# Ranking antibody Fv variants against a complex I assembly factor

The target is NADH dehydrogenase [ubiquinone] 1 alpha subcomplex assembly factor 3 from Betaproteobacteria, or one domain of it: MKFHLIQSDNKNLITGYDLNWVEVNQTRHESSLIMTSDRLFPEWSVKTINDIKENSFEAIESLDIEIILLGTGNTQQHLEPRLLEYFSKKNIAIESMSNQSACRTYNILANEERKVLLALML

The starting antibody Fv is: VH: QVQLVQSGAEVKKPGASVKVSCKAFGYTSTLATIHWVRQAPGQGLEWVGWISLDDGDTNYAQKFQGRVTMTRDTSISTAYMELSRLRSDDTAVYYCARRELLKGYLSIWGQGTMVTVSS VL: DIQMTQSPSSVSASVGDRVTIACRASESISSLLNWYQQRPGKAPQLLIYAADKLFSGVPSRFSGSGSGTDFTLTINSLQPEDFATYYCQQLAGSALTFGGGTKLEIK

This is the structural model for those sequences.
């Protein structure tokens, strides 16, 4: 017998993207955001890689996250080594990539039920 | 369990181009990058660049910008590196290496492809 | 680009010796440094990642240390199979760069 769990349709997934916007559950967003499968923070203050500080993720530190996917805009921007080490000490893997890559990768990992956070700079 | 197998040795004249292939066996994911690293005879390792298997995005070392092109064909699990306007100092073994998403290292390497540029 | 300087360029040692190999970055790379071993005619093999983490299957006689700009690879009680060339590699910059290598030769 195959056991099926009832899944909530409240899971956050990327349903579209372009250079200057992203759609979360068919709702368009044009400002930087952070999201997990069950949380959405649509007014993230980080607009460019140089805005990131250790406290940029403070509001979500209580969340059970194992992976951060950081969309750095239209092209991959390099993340400062100290920030990578900061998250490594918390057993959180973080990787920067283009927003488009981050969106696709997020959906893959979220559908695999990984504890993934997406952060997009728009 | 992922294995990278590269195309065979090449002999080229100065001014020609070479295209090296790197075929993956046993992998199931495009969430990785393929790096190309070369080694001239008796010399150290030199990074050439990488290509994303996901979207084909590339990053080239400044030294090779304008002369190198990296492509991939995910339908046959193969990445390519093409180097144009060859010179004698491009003579080297060219390696491909795979970096998995979220890993900070190159754990899977191809066997290397010797490219000899001589007049 | 971040330059990686290895020293020494070569070292002669005997089986059972302890050897240290140094690697220095031109700017801080935190702990984003890997060590590779390359035997003649073979592709490089990963030994150490994140400065001090031993890759799976690598013998415990290998260890790494350092953070910031100064790093070391230590091989305790050298074995015959350890005579190879060793490379450090940084992952902090947009361009990955390797040290010049250290050739470890049997005395």
């Amino acid at each position: 017998m195959k056991f099926h769990l009832i899944q909530s349709d409240n899971k956050n997934l990327i349903t579209g993207y372009d250079l200057n916007w992203v759609e979360v559950n068919q709702t368009r967003h044009e400002s930087s955001l952070i999201m997990t499968s069950d949380r959405l923070f649509p007014e993230w203050s980080v607009k460019t890689i140089n805005d990131i500080k250790e406290n940029s993720f403070e509001a979500i530190e209580s969340l059970d996250i194992e992976i951060i996917l950081l969309g750095t805009g239209n092209t991959q921007q390099h993340l400062e080594p100290r920030l990578l080490e900061y998250f490594s000490k918390k057993n959180i893997a973080i990787e920067s990539m283009s927003n488009q890559s981050a969106c696709r990768t997020y959906n893959i990992l979220a559908n695999e039920e990984r504890k993934v956070l997406l952060a997009l700079m728009l | 369990q992922v294995q990278l197998v590269q195309s065979g040795a090449e002999v080229k004249k100065p001014g020609a181009s070479v295209k090296v292939s790197c075929k993956a066996f046993g992998y199931t994911s495009t969430l990785a990058t393929i790096h190309w690293v070369r080694q001239a005879p008796g010399q150290g390792l030199e990074w050439v660049g990488w290509i994303s298997l996901d979207d084909g995005d590339t990053n080239y070392a400044q030294k090779f910008q304008g002369r190198v092109t990296m492509t991939r064909d995910t339908s046959i699990s193969t990445a390519y590196m093409e180097l144009s306007r060859l010179r004698s100092d491009d003579t080297a073994v060219y390696y491909c290496a795979r970096r998995e998403l979220l890993k900070g290292y190159l754990s899977i390497w191809g066997q290397g492809t010797m490219v000899t540029v001589s007049s | 680009d971040i330059q990686m300087t290895q020293s020494p360029s070569s070292v002669s040692a005997s089986v059972g010796d302890r050897v240290t190999i140094a690697c220095r970055a031109s700017e801080s790379i935190s702990s984003l440094l890997n060590w590779y071993q390359q035997r003649p005619g073979k592709a490089p093999q990963l030994l150490i990642y994140a400065a001090d983490k031993l890759f799976s299957g690598v013998p415990s006689r290998f260890s790494g240390s350092g953070s910031g700009t100064d790093f070391t690879l230590t091989i305790n009680s050298l074995q015959p199979e350890d005579f190879a060339t060793y490379y450090c590699q940084q992952l902090a910059g947009s361009a990955l760069t390797f040290g010049g290598g250290t050739k470890l030769e049997i005395k």

Numbering is sequential along each chain. Binder residues carry the label VH or VL, and unlabelled residues are the target's. All structures and effects on binding come from computation, with nothing measured in a laboratory.

The site spans strands and helices. VH CDR3 meets the strand residues Ile67, Ala93 and Glu95, while VH CDR1 and CDR2 face the helix bearing Ser101, Arg104, Thr105 and Ile108. VL covers the loop residue His78 and the helical residues Pro81, Leu84 and Glu85.

## Step 1: VH 31 and VL 93

Changing VH leucine 31 to valine and VL glycine 93 to glutamine makes predicted affinity fall sharply. VH Leu31 rests against Thr105 and Ile108, while VL Gly93 only grazes His78. The variant cannot be placed reliably on the target, so contacts cannot say which substitution is responsible. The start remains the running best.

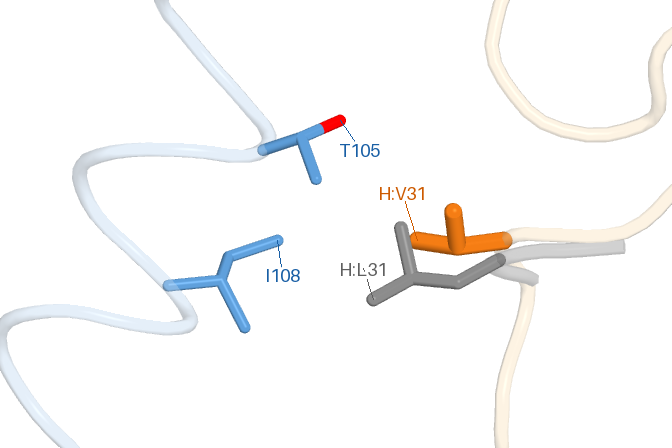
VH leucine 31 (gray) to valine (orange), overlaid on the earlier pose, with target Thr105 and Ile108 in blue. Each close-up shows one of several predicted models, with close polar atoms joined by dashes; the text counts only contacts that most of the models share.

## Step 2: VH 31

With VH leucine 31 to phenylalanine alone, the design ranks far worse. Again no dependable pose emerges. Phenylalanine is still hydrophobic, so the surface at Thr105 and Ile108 probably selects for shape too, suiting a flexible leucine over a broad, rigid ring. Leucine stays.

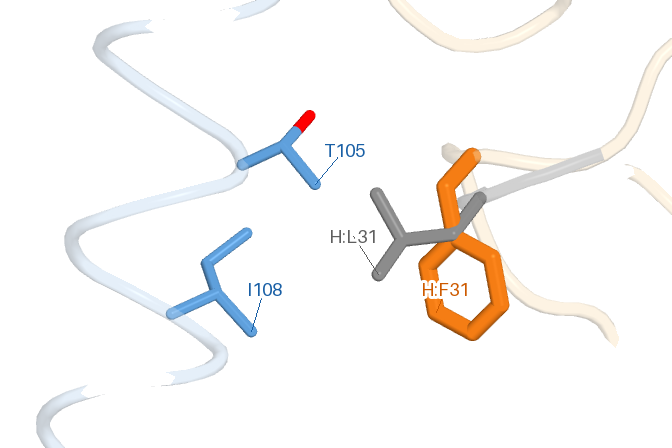
VH leucine 31 to phenylalanine, overlaid on the earlier pose beside target Thr105 and Ile108.

## Step 3: VH 104

The substitution of VH glycine 104 to tyrosine is predicted to strengthen binding greatly. Glycine has no lasting contact, whereas tyrosine lies against Leu84 and hydrogen-bonds to the backbone of Ile94. Elsewhere, VH Asp57 gains a hydrogen bond to the Gln76 backbone. The ring likely fills vacant space between helix and strand, burying hydrophobic surface. This variant becomes the running best.

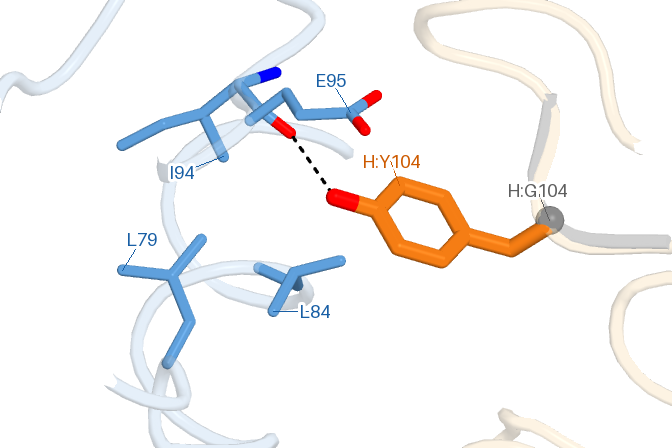
VH glycine 104 to tyrosine, with target Leu79, Leu84, Ile94 and Glu95.

## Step 4: VH 54 and VL 92

Pairing VH aspartate 54 to tyrosine with VL alanine 92 to valine ranks far worse. VH Tyr54 still touches Ser101 but gives up the aspartate's hydrogen bond to it and the salt bridge to Arg104. VL Val92 keeps Pro81 but loses the backbone hydrogen bond to His78.

Although VL Ser30 picks up Pro81, contacts lapse between VH Leu31 and Thr105, VH Trp50 and Gln76, and VH Asp55 and Ser98. Removing the charge opposite Arg104 is a plausible cost, but the two effects cannot be separated. Neither substitution is kept.

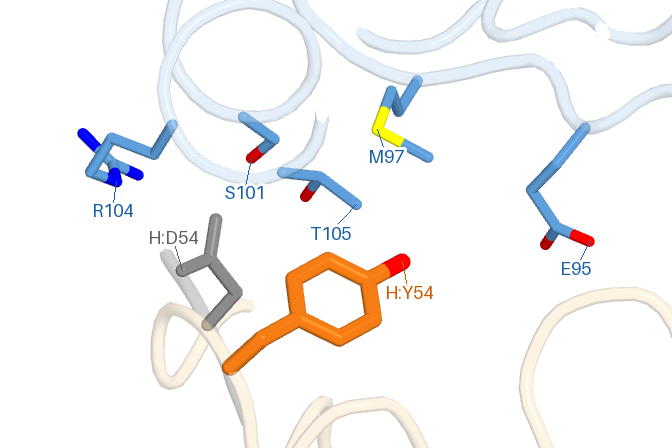
VH aspartate 54 to tyrosine, with target Met97, Ser101, Arg104 and Thr105.

## Step 5: VH 104 and VL 92

After VH tyrosine 104 to alanine and VL alanine 92 to arginine, predicted affinity falls steeply. The variant has no trustworthy pose. Alanine presumably cannot replace the ring against Leu84, and arginine may crowd His78 and Pro81, so either could be at fault. The running best is unchanged.

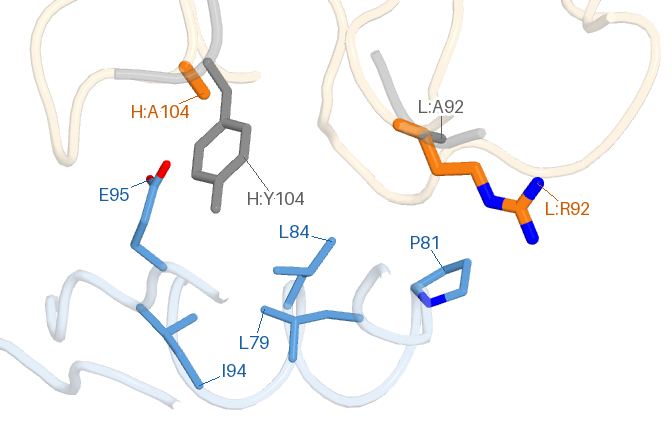
VH tyrosine 104 to alanine and VL alanine 92 to arginine, with target Pro81, Leu84 and Ile94.

## Step 6: VH 102 and VL 30

Together, VH leucine 102 to tryptophan and VL serine 30 to arginine are predicted to weaken binding greatly. Tryptophan retains Ile67 and Ala93 and reaches Leu109, but loses leucine's contact with Ile94 and its backbone hydrogen bond to Glu95. VL Arg30 touches Arg82 and trades a hydrogen bond to Glu85 for a salt bridge, while VL Ser31 also bonds to Glu85.

These gains apparently cannot offset the losses, which extend to Ile108, Gln76 and Ser98. Both substitutions are dropped.

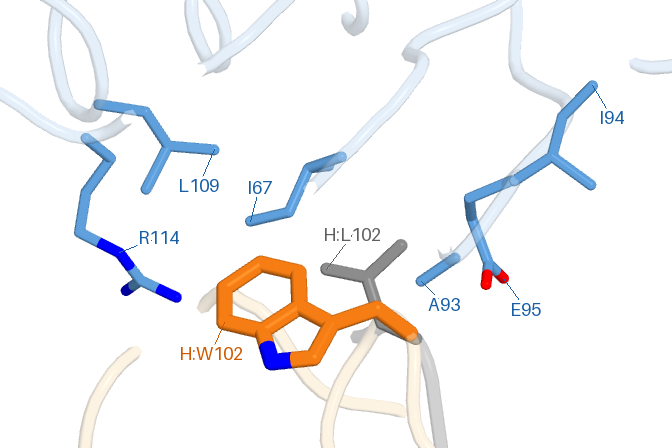
VH leucine 102 to tryptophan, with target Ile67, Ala93, Ile94, Glu95 and Leu109.

## Step 7: VH 31 and VL 94

The variant with VH leucine 31 to aspartate and VL serine 94 to arginine ranks worse. VH Asp31 leaves Ile108 and only brushes Thr105, and VL Arg94 retains little of serine's contact with His78, though VH Tyr104 adds a hydrogen bond to Glu95. A short, charged side chain probably fits this helix less well than leucine, but the VL change may contribute. Neither carries forward.

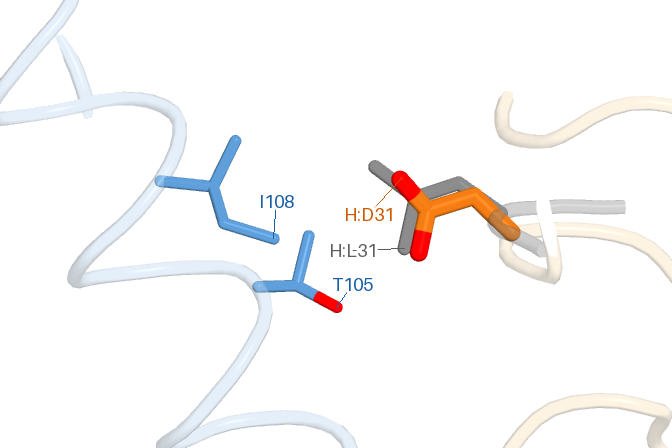
VH leucine 31 to aspartate, with target Thr105 and Ile108.

## Step 8: VH 102

On its own, VH leucine 102 to tryptophan makes predicted affinity fall sharply. The indole touches Ile67 and Leu109 but forfeits Ala93, Ile94 and the backbone bond to Glu95. VH Leu31 gains Leu109, yet VH CDR2 loses contacts with Gln76 and Ser98. The bulky ring seems to push the loop off the strand, which could also account for step 6. The running best keeps leucine.

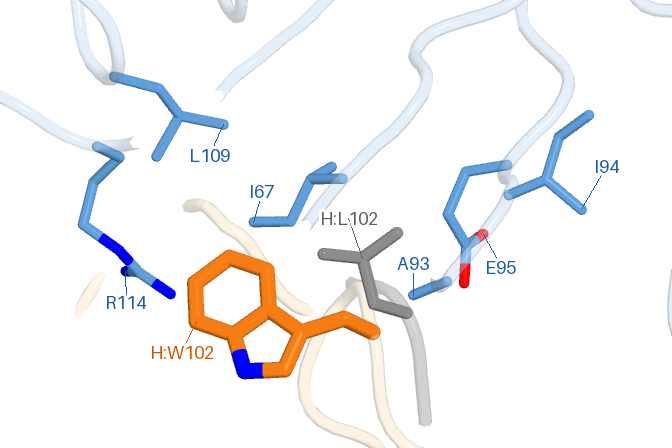
VH leucine 102 to tryptophan, with target Ile67, Ala93, Glu95, Leu109 and Arg114.

## Step 9: VL 30

Changing VL serine 30 to tyrosine ranks better. Serine contacts only Glu85, with a hydrogen bond, whereas tyrosine spreads across Pro81, Arg82 and Glu85. Neighbouring VL Ser31 now supplies a hydrogen bond to Glu85, so the benefit likely comes from covering more helix while the glutamate keeps a polar partner. VL Tyr30 joins the running best.

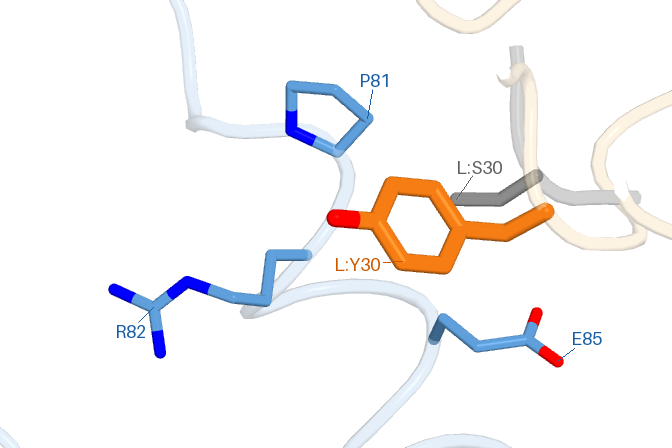
VL serine 30 to tyrosine, with target Pro81, Arg82 and Glu85.

## Step 10: VH 102 and VL 91

With VH leucine 102 to lysine and VL leucine 91 to tyrosine, predicted affinity rises. Lysine gives up Ile94 but preserves packing against Ile67 and Ala93 and the backbone bond to Glu95. Its amine forms a salt bridge with Glu66, though it sits near the like charge of Arg114. VL Tyr91 settles against Leu84, which leucine scarcely reaches, and VH Leu101 gains Ile67.

The new charge pair, the fuller packing or both may explain the gain. Both substitutions carry forward.

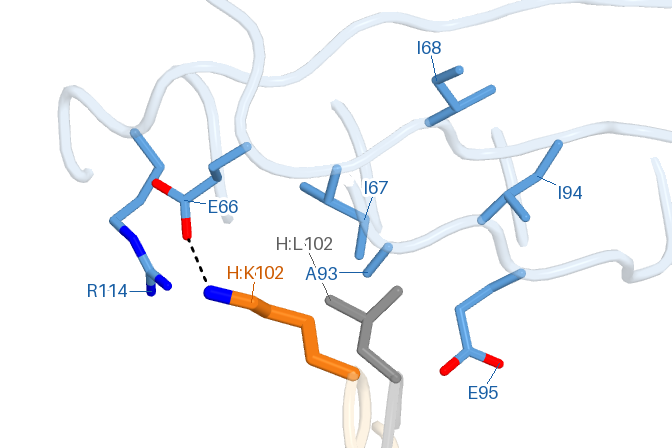
VH leucine 102 to lysine, with target Glu66, Ile67, Ala93, Glu95 and Arg114.

## Step 11: VL 31 and VL 32

Combining VL serine 31 to tyrosine with VL leucine 32 to phenylalanine ranks far worse. In the running best, VL Ser31 bonds to Glu85 through backbone and side chain, and VL Leu32 nestles against Pro81 and Leu84. Adjacent rings may overcrowd this helix, but without a reliable pose that is conjecture. The pair is discarded.

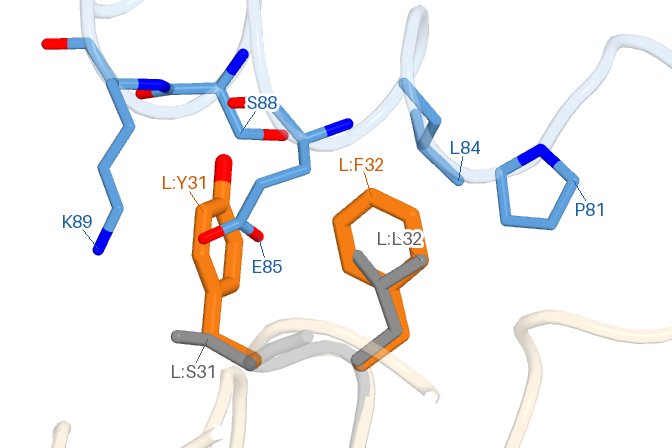
VL serine 31 to tyrosine and VL leucine 32 to phenylalanine, overlaid on the earlier pose near target Pro81, Leu84, Glu85, Ser88 and Lys89.

## Step 12: VH 99

Switching VH arginine 99 to lysine leaves predicted affinity about level. Both side chains form a salt bridge with Glu95, suggesting that positive charge matters more than the group carrying it. The running best retains arginine.

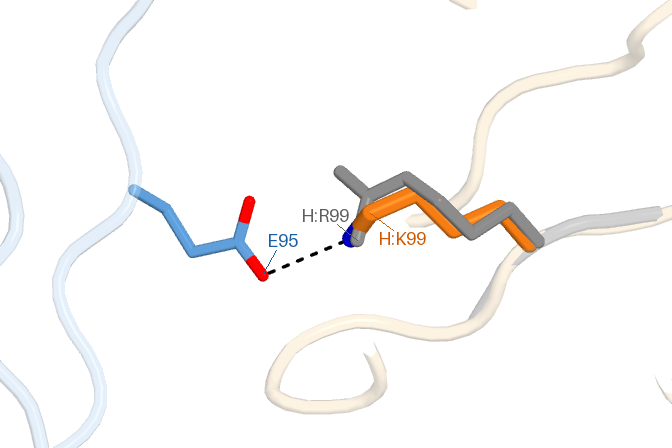
VH arginine 99 to lysine, with target Glu95.

## Step 13: VH 104 and VL 94

With VH tyrosine 104 to phenylalanine and VL serine 94 to glycine, the design ranks about the same. Phenylalanine lacks the hydrogen bond to Ile94 but keeps Leu84 and adds Ala93 and Glu95. VL Gly94 loses the backbone bond to His78 and most of the packing there. Unless opposing effects cancel, the ring at VH 104 matters more than its hydroxyl. Neither substitution is adopted.

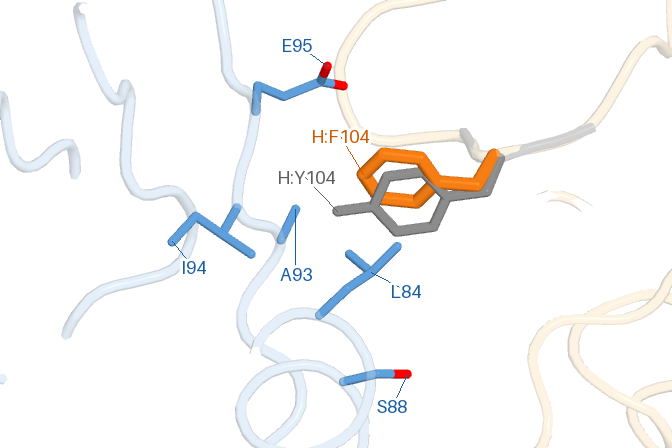
VH tyrosine 104 to phenylalanine, with target Leu84, Ala93, Ile94 and Glu95.

## Step 14: VH 99

Changing VH arginine 99 to tyrosine is predicted to weaken binding greatly. Tyrosine touches and hydrogen-bonds to Glu95 but cannot form the salt bridge. VH Lys102 loses its backbone bond to Glu95, and VH Asp57 parts from Thr75 and Gln76, while CDR3 of VH adds packing at Glu66 and Ala93. Since lysine is tolerated, lost charge is a likely cause, perhaps alongside ring bulk. Arginine stays.

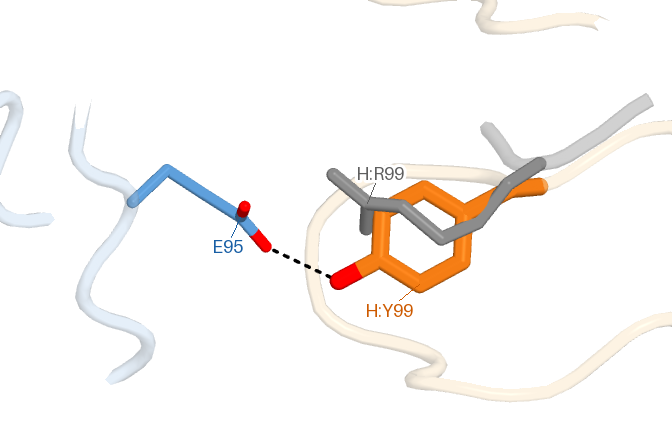
VH arginine 99 to tyrosine, with target Glu95.

## The top-ranked design and what the target favors

The overall best is the step 10 variant, which ranks far better than the start and has a confidently predicted interface. It carries VH Lys102, VH Tyr104, VL Tyr30 and VL Tyr91: VH: QVQLVQSGAEVKKPGASVKVSCKAFGYTSTLATIHWVRQAPGQGLEWVGWISLDDGDTNYAQKFQGRVTMTRDTSISTAYMELSRLRSDDTAVYYCARRELKKYYLSIWGQGTMVTVSS VL: DIQMTQSPSSVSASVGDRVTIACRASESIYSLLNWYQQRPGKAPQLLIYAADKLFSGVPSRFSGSGSGTDFTLTINSLQPEDFATYYCQQYAGSALTFGGGTKLEIK

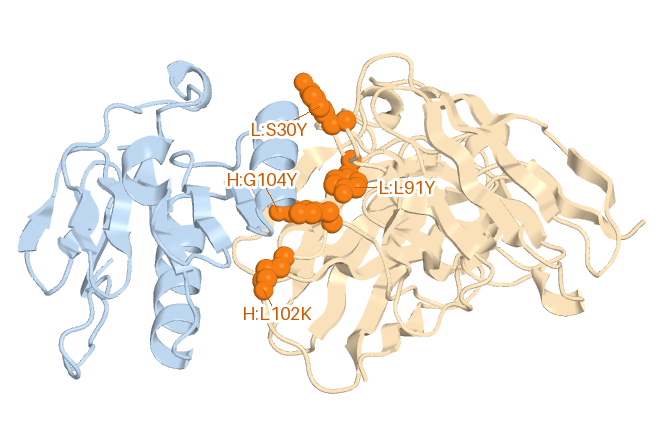
The final complex, with the target pale blue, the binder pale orange and side chains that differ from the start as orange spheres.

Along the strands, the predictions favor a positive charge at VH 99 for Glu95, an aromatic ring at VH 104 reaching Leu84, and a flexible side chain at VH 102 that preserves the backbone bond to Glu95. On the Pro81 helix they favor tyrosine at VL 30. VL Tyr91 and VH Lys102 are supported only as a pair. On the other helix, leucine fares best of the residues tried at VH 31.

The predictions disfavor phenylalanine at VH 31, tyrosine at VH 99 and tryptophan at VH 102. Less firmly, because the evidence comes from paired substitutions, they favor keeping VH Asp54 opposite Arg104 and avoiding extra bulk at VL 31, 32 and 92. Rings tend to help where they cover unused surface, and to hurt where they displace a salt bridge or backbone hydrogen bond.